The starting design is an antibody Fv, and the model cannot place it reliably on its target, a helix-turn-helix protein from Oxalobacteraceae. Everything said here about structure and binding comes from computation, with nothing measured.

Target: MNAEHSIPSTHTTELARLVNCLDELAFAALAGVKLTTLEAWRKRGEGPEYVLLGRSYLYPIAAVQAYIDRRVRKRTSIRAKDQLL

Starting design: VH: QVQLVQSGAEVKKPGASVKVSCKASGYTFTDGSINWVRQAPGQGLEWMGWINPSSGRTNYAQKVQGRVTMTADTSTSTAYMDLRSLRSDDTAVYYCARYGGPYDIDELYGLEVWGQGTTVTVSS VL: DIVMTQTPLSLSVTPGQPASISCKSSQSVEDSDGITRLYWYLQKPGQPPQLLIYEASNRASGVPDRFSGSGSGTDFTLKISRVEAEDVGIYYCMQDFDTPITFGQGTKVEIK

This is the structural model for those sequences.
């Protein structure tokens, strides 16, 4: 017996995609981090742009793509300590 | 390389406001947040908050909530910290800082790039 | 708020001798992905803070290997194996596990 009246997490993920967003679960899976890590990123002003729609954090796919694009260059910048060690 | 250069020293009276600038260069300004940290004379470091230049989002430390406004001008790659209703205990060196080193913005490396600091003196 | 408590608050060290600074956090600063959000900074006189150690034990770029960080959970230590004149300044631990970001009170290291 369960009083589960909330929308199942797969439905919320599907609904987010209909508005071109990833919900928290989808983005956490993509980034390989836990939800508490995403919360910490938001508190520190890090990670992709997002919107708080009601009680849901949604990550527009365009914002996620922009975030990824900005980080592609990291592999070409080798820190001096990494070269010396 | 990546630099944060701050505006010059300020002397203010109690009740006034101060606006400190932090000009970023050597990276895409909208790629990461600018944090503000202050240090009163002879005292430790106190985080004041951050601004994300891309979105304009801010997060302010509770102690300065209501008196601080952080803004960013992406056309000049400059962040601003405006502190109002100044009191003598706001006398401090104010720093801007961002995460990551000279070649990347990686949250794992902590606040690695710092401005030179701006001394704000509040005296009657 | 996570309180960061450093001991000692002041050290006077003979050149070439070791130094050790303790930092205790009021709660764990290890995130759910196993990353310890603990940092060490040195602030030399008249300068902004400079990063020494990230993730409790990793040296930042350009930091000499006489600096080492250790610890886990709530108890952390910065060690300087042989203190040199250029190491004079105030050392701070910092956590960014949660906001507000908080620093320890600082440990002033001097040469005697």
């Amino acid at each position: 017996m369960n009083a589960e009246h909330s929308i199942p997490s797969t439905h919320t993920t599907e609904l987010a995609r209909l508005v071109n967003c990833l919900d928290e679960l989808a983005f956490a899976a993509l980034a390989g981090v836990k939800l508490t890590t995403l919360e910490a990123w938001r508190k520190r002003g890090e990670g992709p742009e997002y919107v708080l729609l009601g009680r849901s954090y949604l990550y527009p796919i365009a914002a996620v793509q922009a975030y990824i694009d900005r980080r592609v260059r990291k592999r070409t910048s080798i820190r001096a300590k990494d070269q010396l060690l | 390389q990546v630099q944060l250069v701050q505006s010059g020293a300020e002397v203010k009276k109690p009740g006034a406001s101060v606006k400190v600038s932090c000009k970023a260069s050597g990276y895409t300004f909208t790629d990461g947040s600018i944090n503000w940290v202050r240090q009163a004379p002879g005292q430790g470091l106190e985080w004041m908050g951050w601004i994300n230049p891309s979105s304009g989002r801010t997060n302010y430390a509770q102690k300065v909530q209501g008196r601080v406004t952080m803004t960013a001008d992406t056309s000049t790659s400059t962040a601003y910290m405006d502190l109002r209703s100044l009191r003598s205990d706001d006398t401090a060196v104010y720093y801007c800082a961002r995460y990551g080193g000279p070649y990347d913005i990686d949250e794992l490396y902590g606040l690695e790039v710092w401005g030179q600091g701006t001394t704000v003196t509040v005296s009657s | 708020d996570i309180v960061m408590t450093q001991t000692p608050l002041s050290l006077s060290v003979t050149p070439g001798q070791p130094a050790s600074i303790s930092c205790k956090s009021s709660q764990s600063v290890e995130d759910s992905d196993g990353i310890t959000r603990l940092y060490w900074y040195l602030q030399k006189p008249g300068q902004p803070p400079q990063l020494l150690i990230y993730e409790a034990s990793n040296r930042a770029s350009g930091v000499p290997d006489r600096f080492s960080g250790s610890g886990s959970g709530t108890d952390f230590t910065l060690k300087i194996s042989r203190v040199e004149a250029e190491d004079v300044g105030i050392y701070y631990c910092m956590q960014d596990f949660d906001t507000p970001i908080t620093f320890g009170q600082g440990t002033k290291v001097e040469i005697k």

HC and LC denote the antibody's heavy and light chains, each numbered sequentially.

## Variant 1: HC R57Y

With HC R57Y, the modelled complex seems more loosely bound. This CDR-H2 change trades a flexible positive side chain for an aromatic ring. Neither version has a dependable pose, so contacts cannot explain the drop.

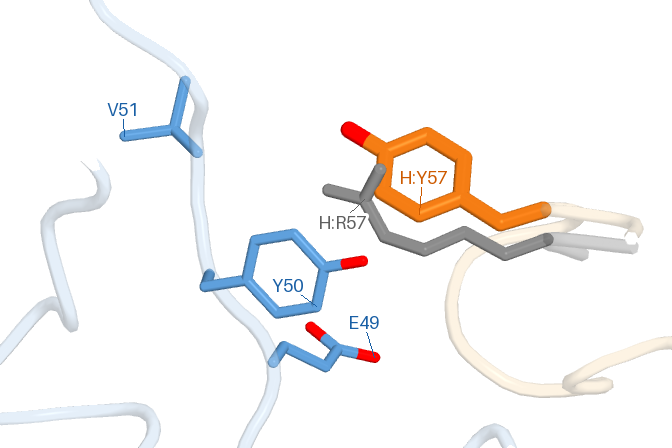
HC R57Y near target E49, Y50 and V51, with the old side chain gray, the new one orange and target residues blue. Here and below, any dashes link polar atoms that lie close in one sampled model; only those that persist from model to model count as bonds in the text.

## Variant 2: HC R57K, LC S61D

The short version for HC R57K plus LC S61D: worse predicted binding. Lysine keeps the CDR-H2 charge, while aspartate adds an acid to CDR-L2. The placement stays uncertain, and neither change can be singled out.

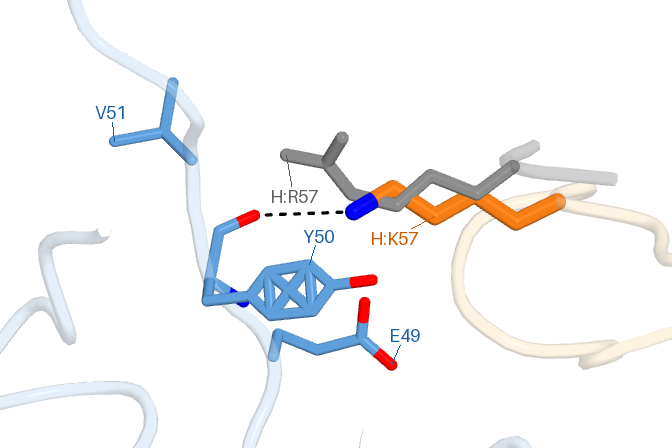
HC R57K with target E49, Y50 and V51.

## Variant 3: LC D98S

Against the running best, still the start, LC D98S is predicted to give a poorer binder. It removes a negative charge from CDR-L3, but there is no trustworthy interface to interpret.

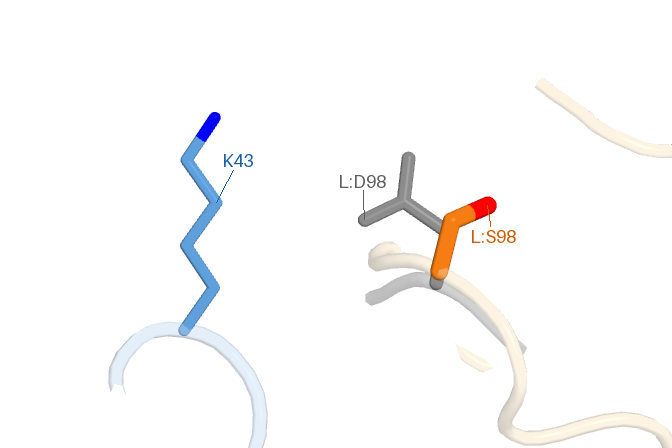
LC D98S with target K43.

## Variant 4: HC S55T, HC D104N

With HC S55T and HC D104N, the predicted complex looks looser. One adds a methyl group in CDR-H2 and the other neutralizes a CDR-H3 acid. The pose remains unresolved, as does the cause.

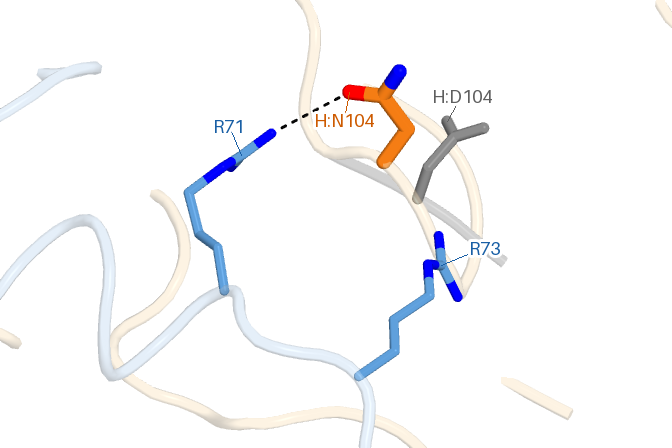
HC D104N with target R71 and R73, the old binder overlaid on the new pose.

## Variant 5: HC D106N

For HC D106N, the prediction is better binding, making this the running best. The antibody now has a credible pose, in which this CDR-H3 asparagine just grazes target A31. So little contact hardly explains the gain. Perhaps losing the charge makes the loop easier to bring against the target.

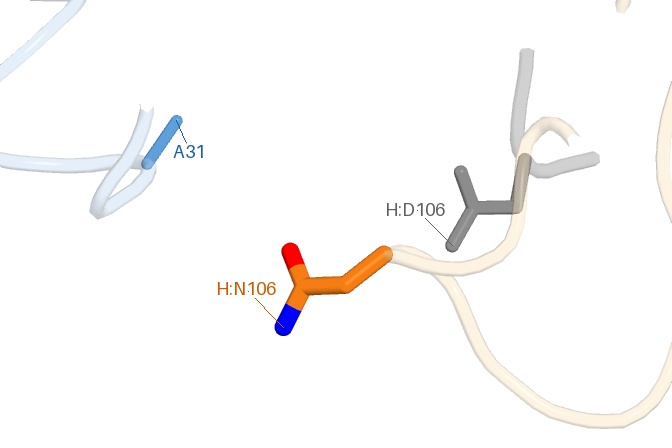
HC D106N with target A31, the old binder overlaid on the new pose.

## Variant 6: HC G32N, HC S54Y

Compared with the running best, HC G32N plus HC S54Y is expected to bind less well. Beforehand, HC G32 in CDR-H1 brushes target E46, and HC S54 in CDR-H2 hydrogen-bonds to target E49. With both enlarged, the pose becomes unreliable. This arrangement may lack room for the pair.

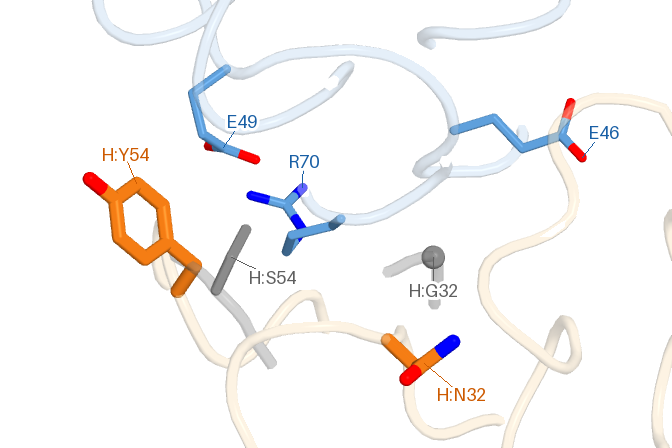
HC S54Y and HC G32N with target E46, E49 and R70.

## Variant 7: LC T36S, LC I101P

With LC T36S and LC I101P, the modelled complex seems tighter, and both carry forward. Neither position, in CDR-L1 and CDR-L3 respectively, holds a lasting target contact before or after. However, the pose shifts and LC Y39 gains a hydrogen bond to target R44. The benefit looks indirect, possibly through proline restricting the loop's shape, though the changes are not tested separately.

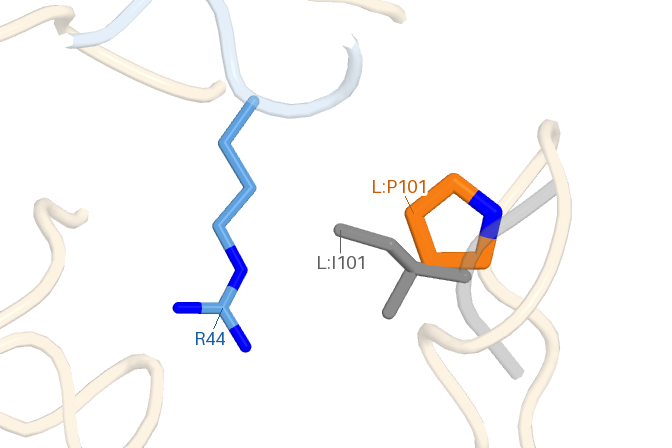
LC I101P with target R44.

## Variant 8: HC S54Y, LC S32K

The short version for HC S54Y plus LC S32K: better predicted binding, and a new running best. HC S54 now only skims target E49 and R70, whereas tyrosine packs against both. A broad ring with a polar tip suits these long, charged side chains. LC position 32, in CDR-L1, grazes target T36 either way.

The contacts point toward tyrosine without isolating it. Variant 6 includes it too, so the partner change or the shifted pose presumably matters.

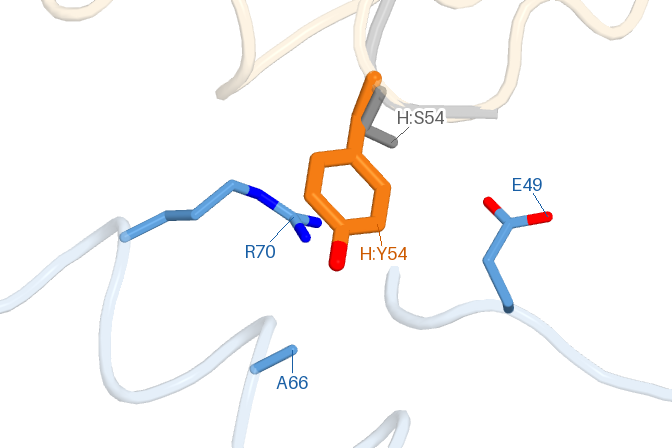
HC S54Y with target E49, A66 and R70.

## Variant 9: HC Y54D, LC Y39N

Against the running best, HC Y54D with LC Y39N is predicted to make a weaker binder. The aspartate forms a salt bridge with target R70 but also sits close to the negative target E49. In CDR-L1, the shorter asparagine loses the hydrogen bond to target R44. The pose moves, and HC S55 gains a hydrogen bond to target E49. Repulsion, the lost bond or both could outweigh these gains.

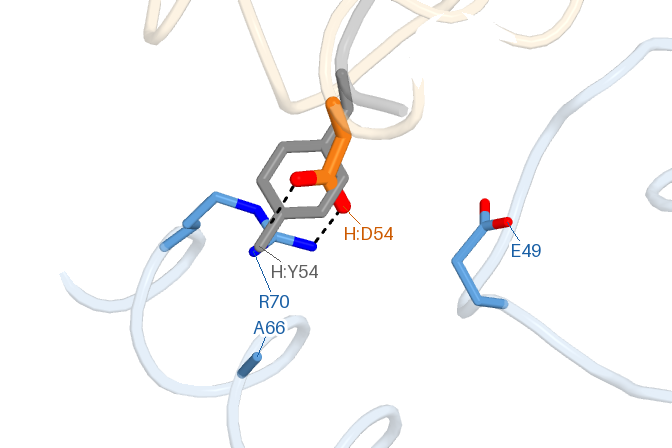
HC Y54D with target E49, A66 and R70.

## Variant 10: LC D33Q

With LC D33Q, the computed complex seems less tightly held. Both residues at this CDR-L1 position pack against target K34 and T36, but only aspartate hydrogen-bonds to the threonine. Its shorter reach probably fits that bond better, and its charge may complement the lysine.

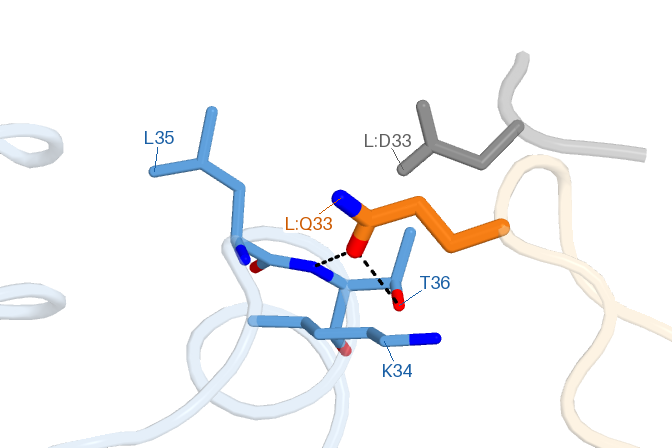
LC D33Q with target K34, L35 and T36.

## Variant 11: HC W50T, LC D33Q

For HC W50T plus LC D33Q, predicted binding is far worse. HC W50 in CDR-H2 hydrogen-bonds to the backbone of target K43 and lies against target R44 and G45. Threonine is too small to cover that surface, and the variant has no reliable pose. Since LC D33Q alone costs less, losing the tryptophan probably accounts for the extra damage.

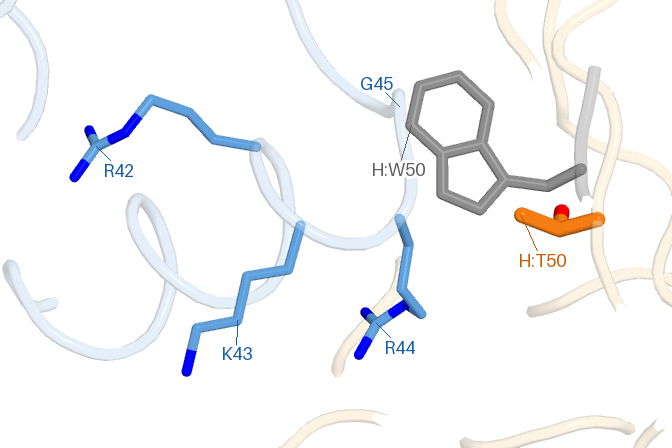
HC W50T with target R42, K43, R44 and G45.

## Variant 12: HC S55H

Relative to the running best, HC S55H is expected to weaken binding. Serine has only a glancing contact with target E49, while histidine packs against it and forms a hydrogen bond. The contacts look richer, so they do not explain the result.

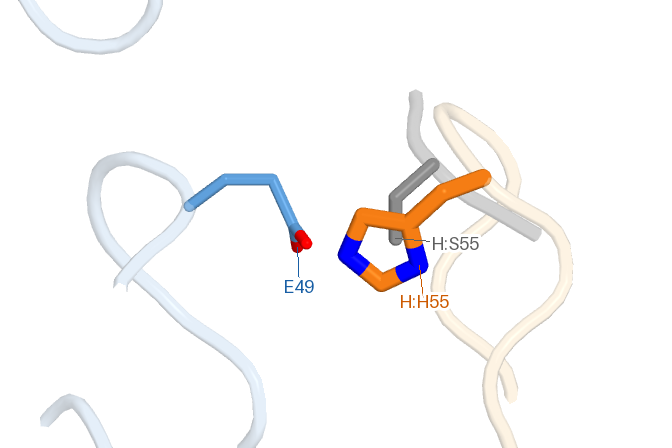
HC S55H with target E49.

## Variant 13: HC Y54S, HC L108Y

With HC Y54S and HC L108Y, the modelled complex seems looser. Serine still packs against target R70 but gives up target E49. In CDR-H3, leucine packs against target W41 and hydrogen-bonds through its backbone to target R44, while tyrosine keeps no stable contact. The ring may be too bulky here, although either change could be responsible.

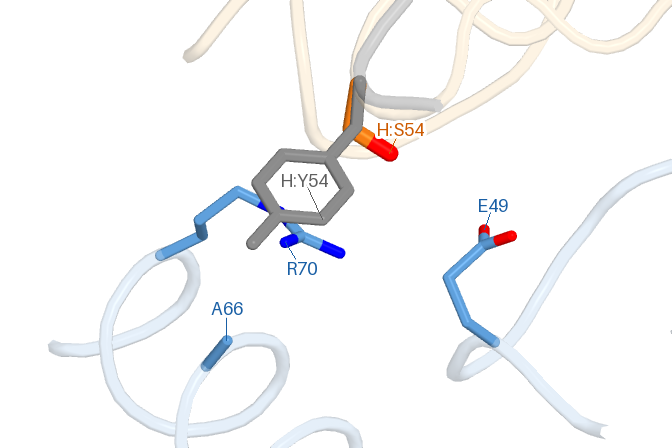
HC Y54S with target E49, A66 and R70.

## Variant 14: HC Y99A

The short version for HC Y99A: worse predicted binding. This CDR-H3 tyrosine packs against target R44, whereas alanine merely brushes target E46. Elsewhere, HC D31 gains packing with target R71, LC D96 with target R44, and LC D31 hydrogen-bonds to target T36. These apparently cannot replace an aromatic ring beside the arginine.

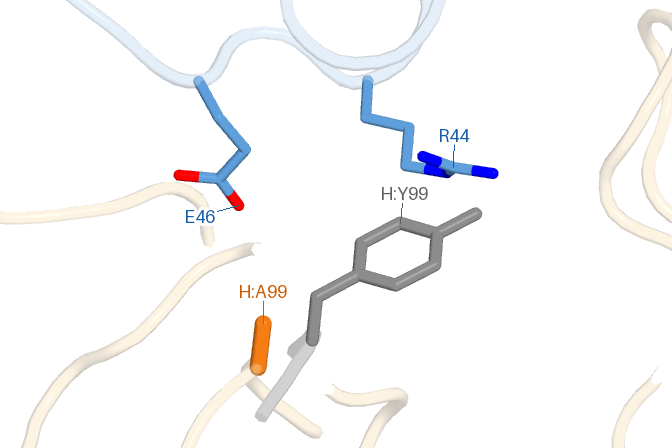
HC Y99A with target R44 and E46.

## Variant 15: HC G32N

Against the running best, HC G32N is predicted to give a stronger binder, so it is kept. Like glycine, asparagine only grazes target E46, but other contacts rearrange. HC S33 exchanges a hydrogen bond to the target G45 backbone for one to target E46. HC R57 bonds to the target Y50 backbone, and HC I105 packs against target W41.

Replacing a flexible glycine may reposition the loops. Variant 6 also pairs HC N32 with HC Y54, so the LC changes made since then seem to matter.

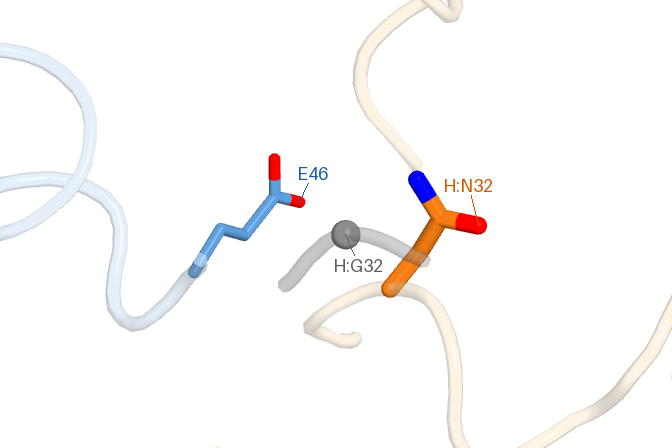
HC G32N with target E46.

## Variant 16: LC R37S

With LC R37S, the predicted complex seems about as tightly bound, and the running best stands. This CDR-L1 position loses its hydrogen bond to the target T36 backbone, and HC I105 loses its packing against target W41. Neither contact appears essential here.

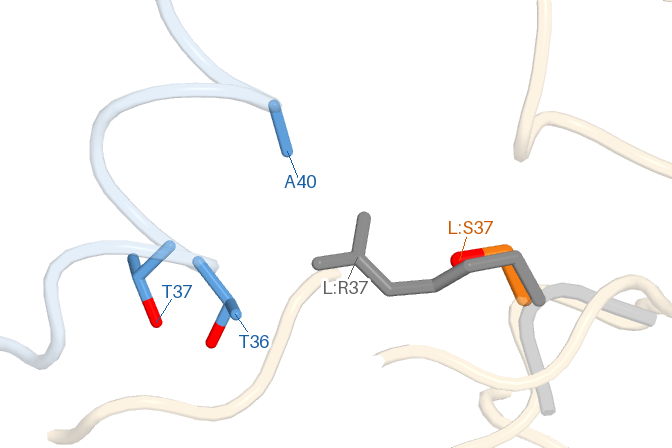
LC R37S with target T36, T37 and A40.

## What the target wants

The best design is variant 15, carrying HC G32N, S54Y and D106N with LC S32K, T36S and I101P. It has a well-defined modelled interface and is predicted to bind far better than the start.

Final design: VH: QVQLVQSGAEVKKPGASVKVSCKASGYTFTDNSINWVRQAPGQGLEWMGWINPYSGRTNYAQKVQGRVTMTADTSTSTAYMDLRSLRSDDTAVYYCARYGGPYDINELYGLEVWGQGTTVTVSS VL: DIVMTQTPLSLSVTPGQPASISCKSSQSVEDKDGISRLYWYLQKPGQPPQLLIYEASNRASGVPDRFSGSGSGTDFTLKISRVEAEDVGIYYCMQDFDTPPTFGQGTKVEIK

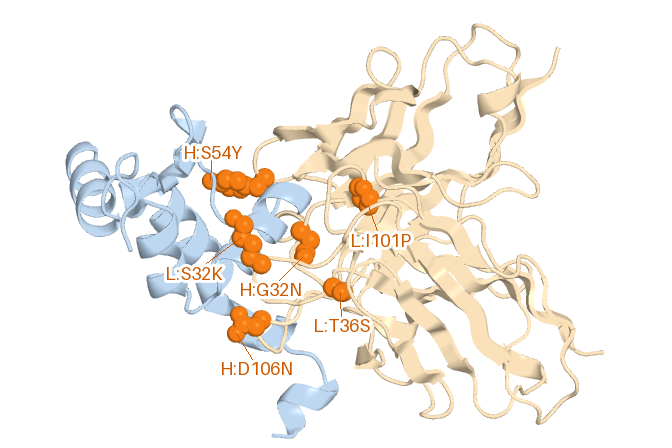
The final complex, with the target pale blue, the binder pale orange and side chains that differ from the start as orange spheres.

The predictions favor surrounding target R44, at the end of a helix, with aromatic and polar partners. HC W50 and Y99 pack against it, LC Y39 hydrogen-bonds to it, and LC D96 supplies a salt bridge. Nearby, aliphatic HC I105 covers target V33 and W41, while HC L108 meets target T37, A40 and R44. HC S33, W50 and N52 hydrogen-bond to the target backbone along K43 to G45.

Around that center, they favor a neutral aromatic at HC 54 between target E49 and R70, and a short acid at LC 33 beside target K34 and T36. Asparagine is preferred at HC 32 in this background, and over aspartate at HC 106. Further salt bridges link HC R57 to target E49, HC D31 to target K74 and HC E112 to target R79, though their individual value is not established.

The predictions argue against shrinking HC W50 or Y99, lengthening LC D33, or putting histidine at HC 55. On weaker evidence from paired changes, they also discourage an acid at HC 54, a shorter residue at LC 39 and a bulky ring at HC 108.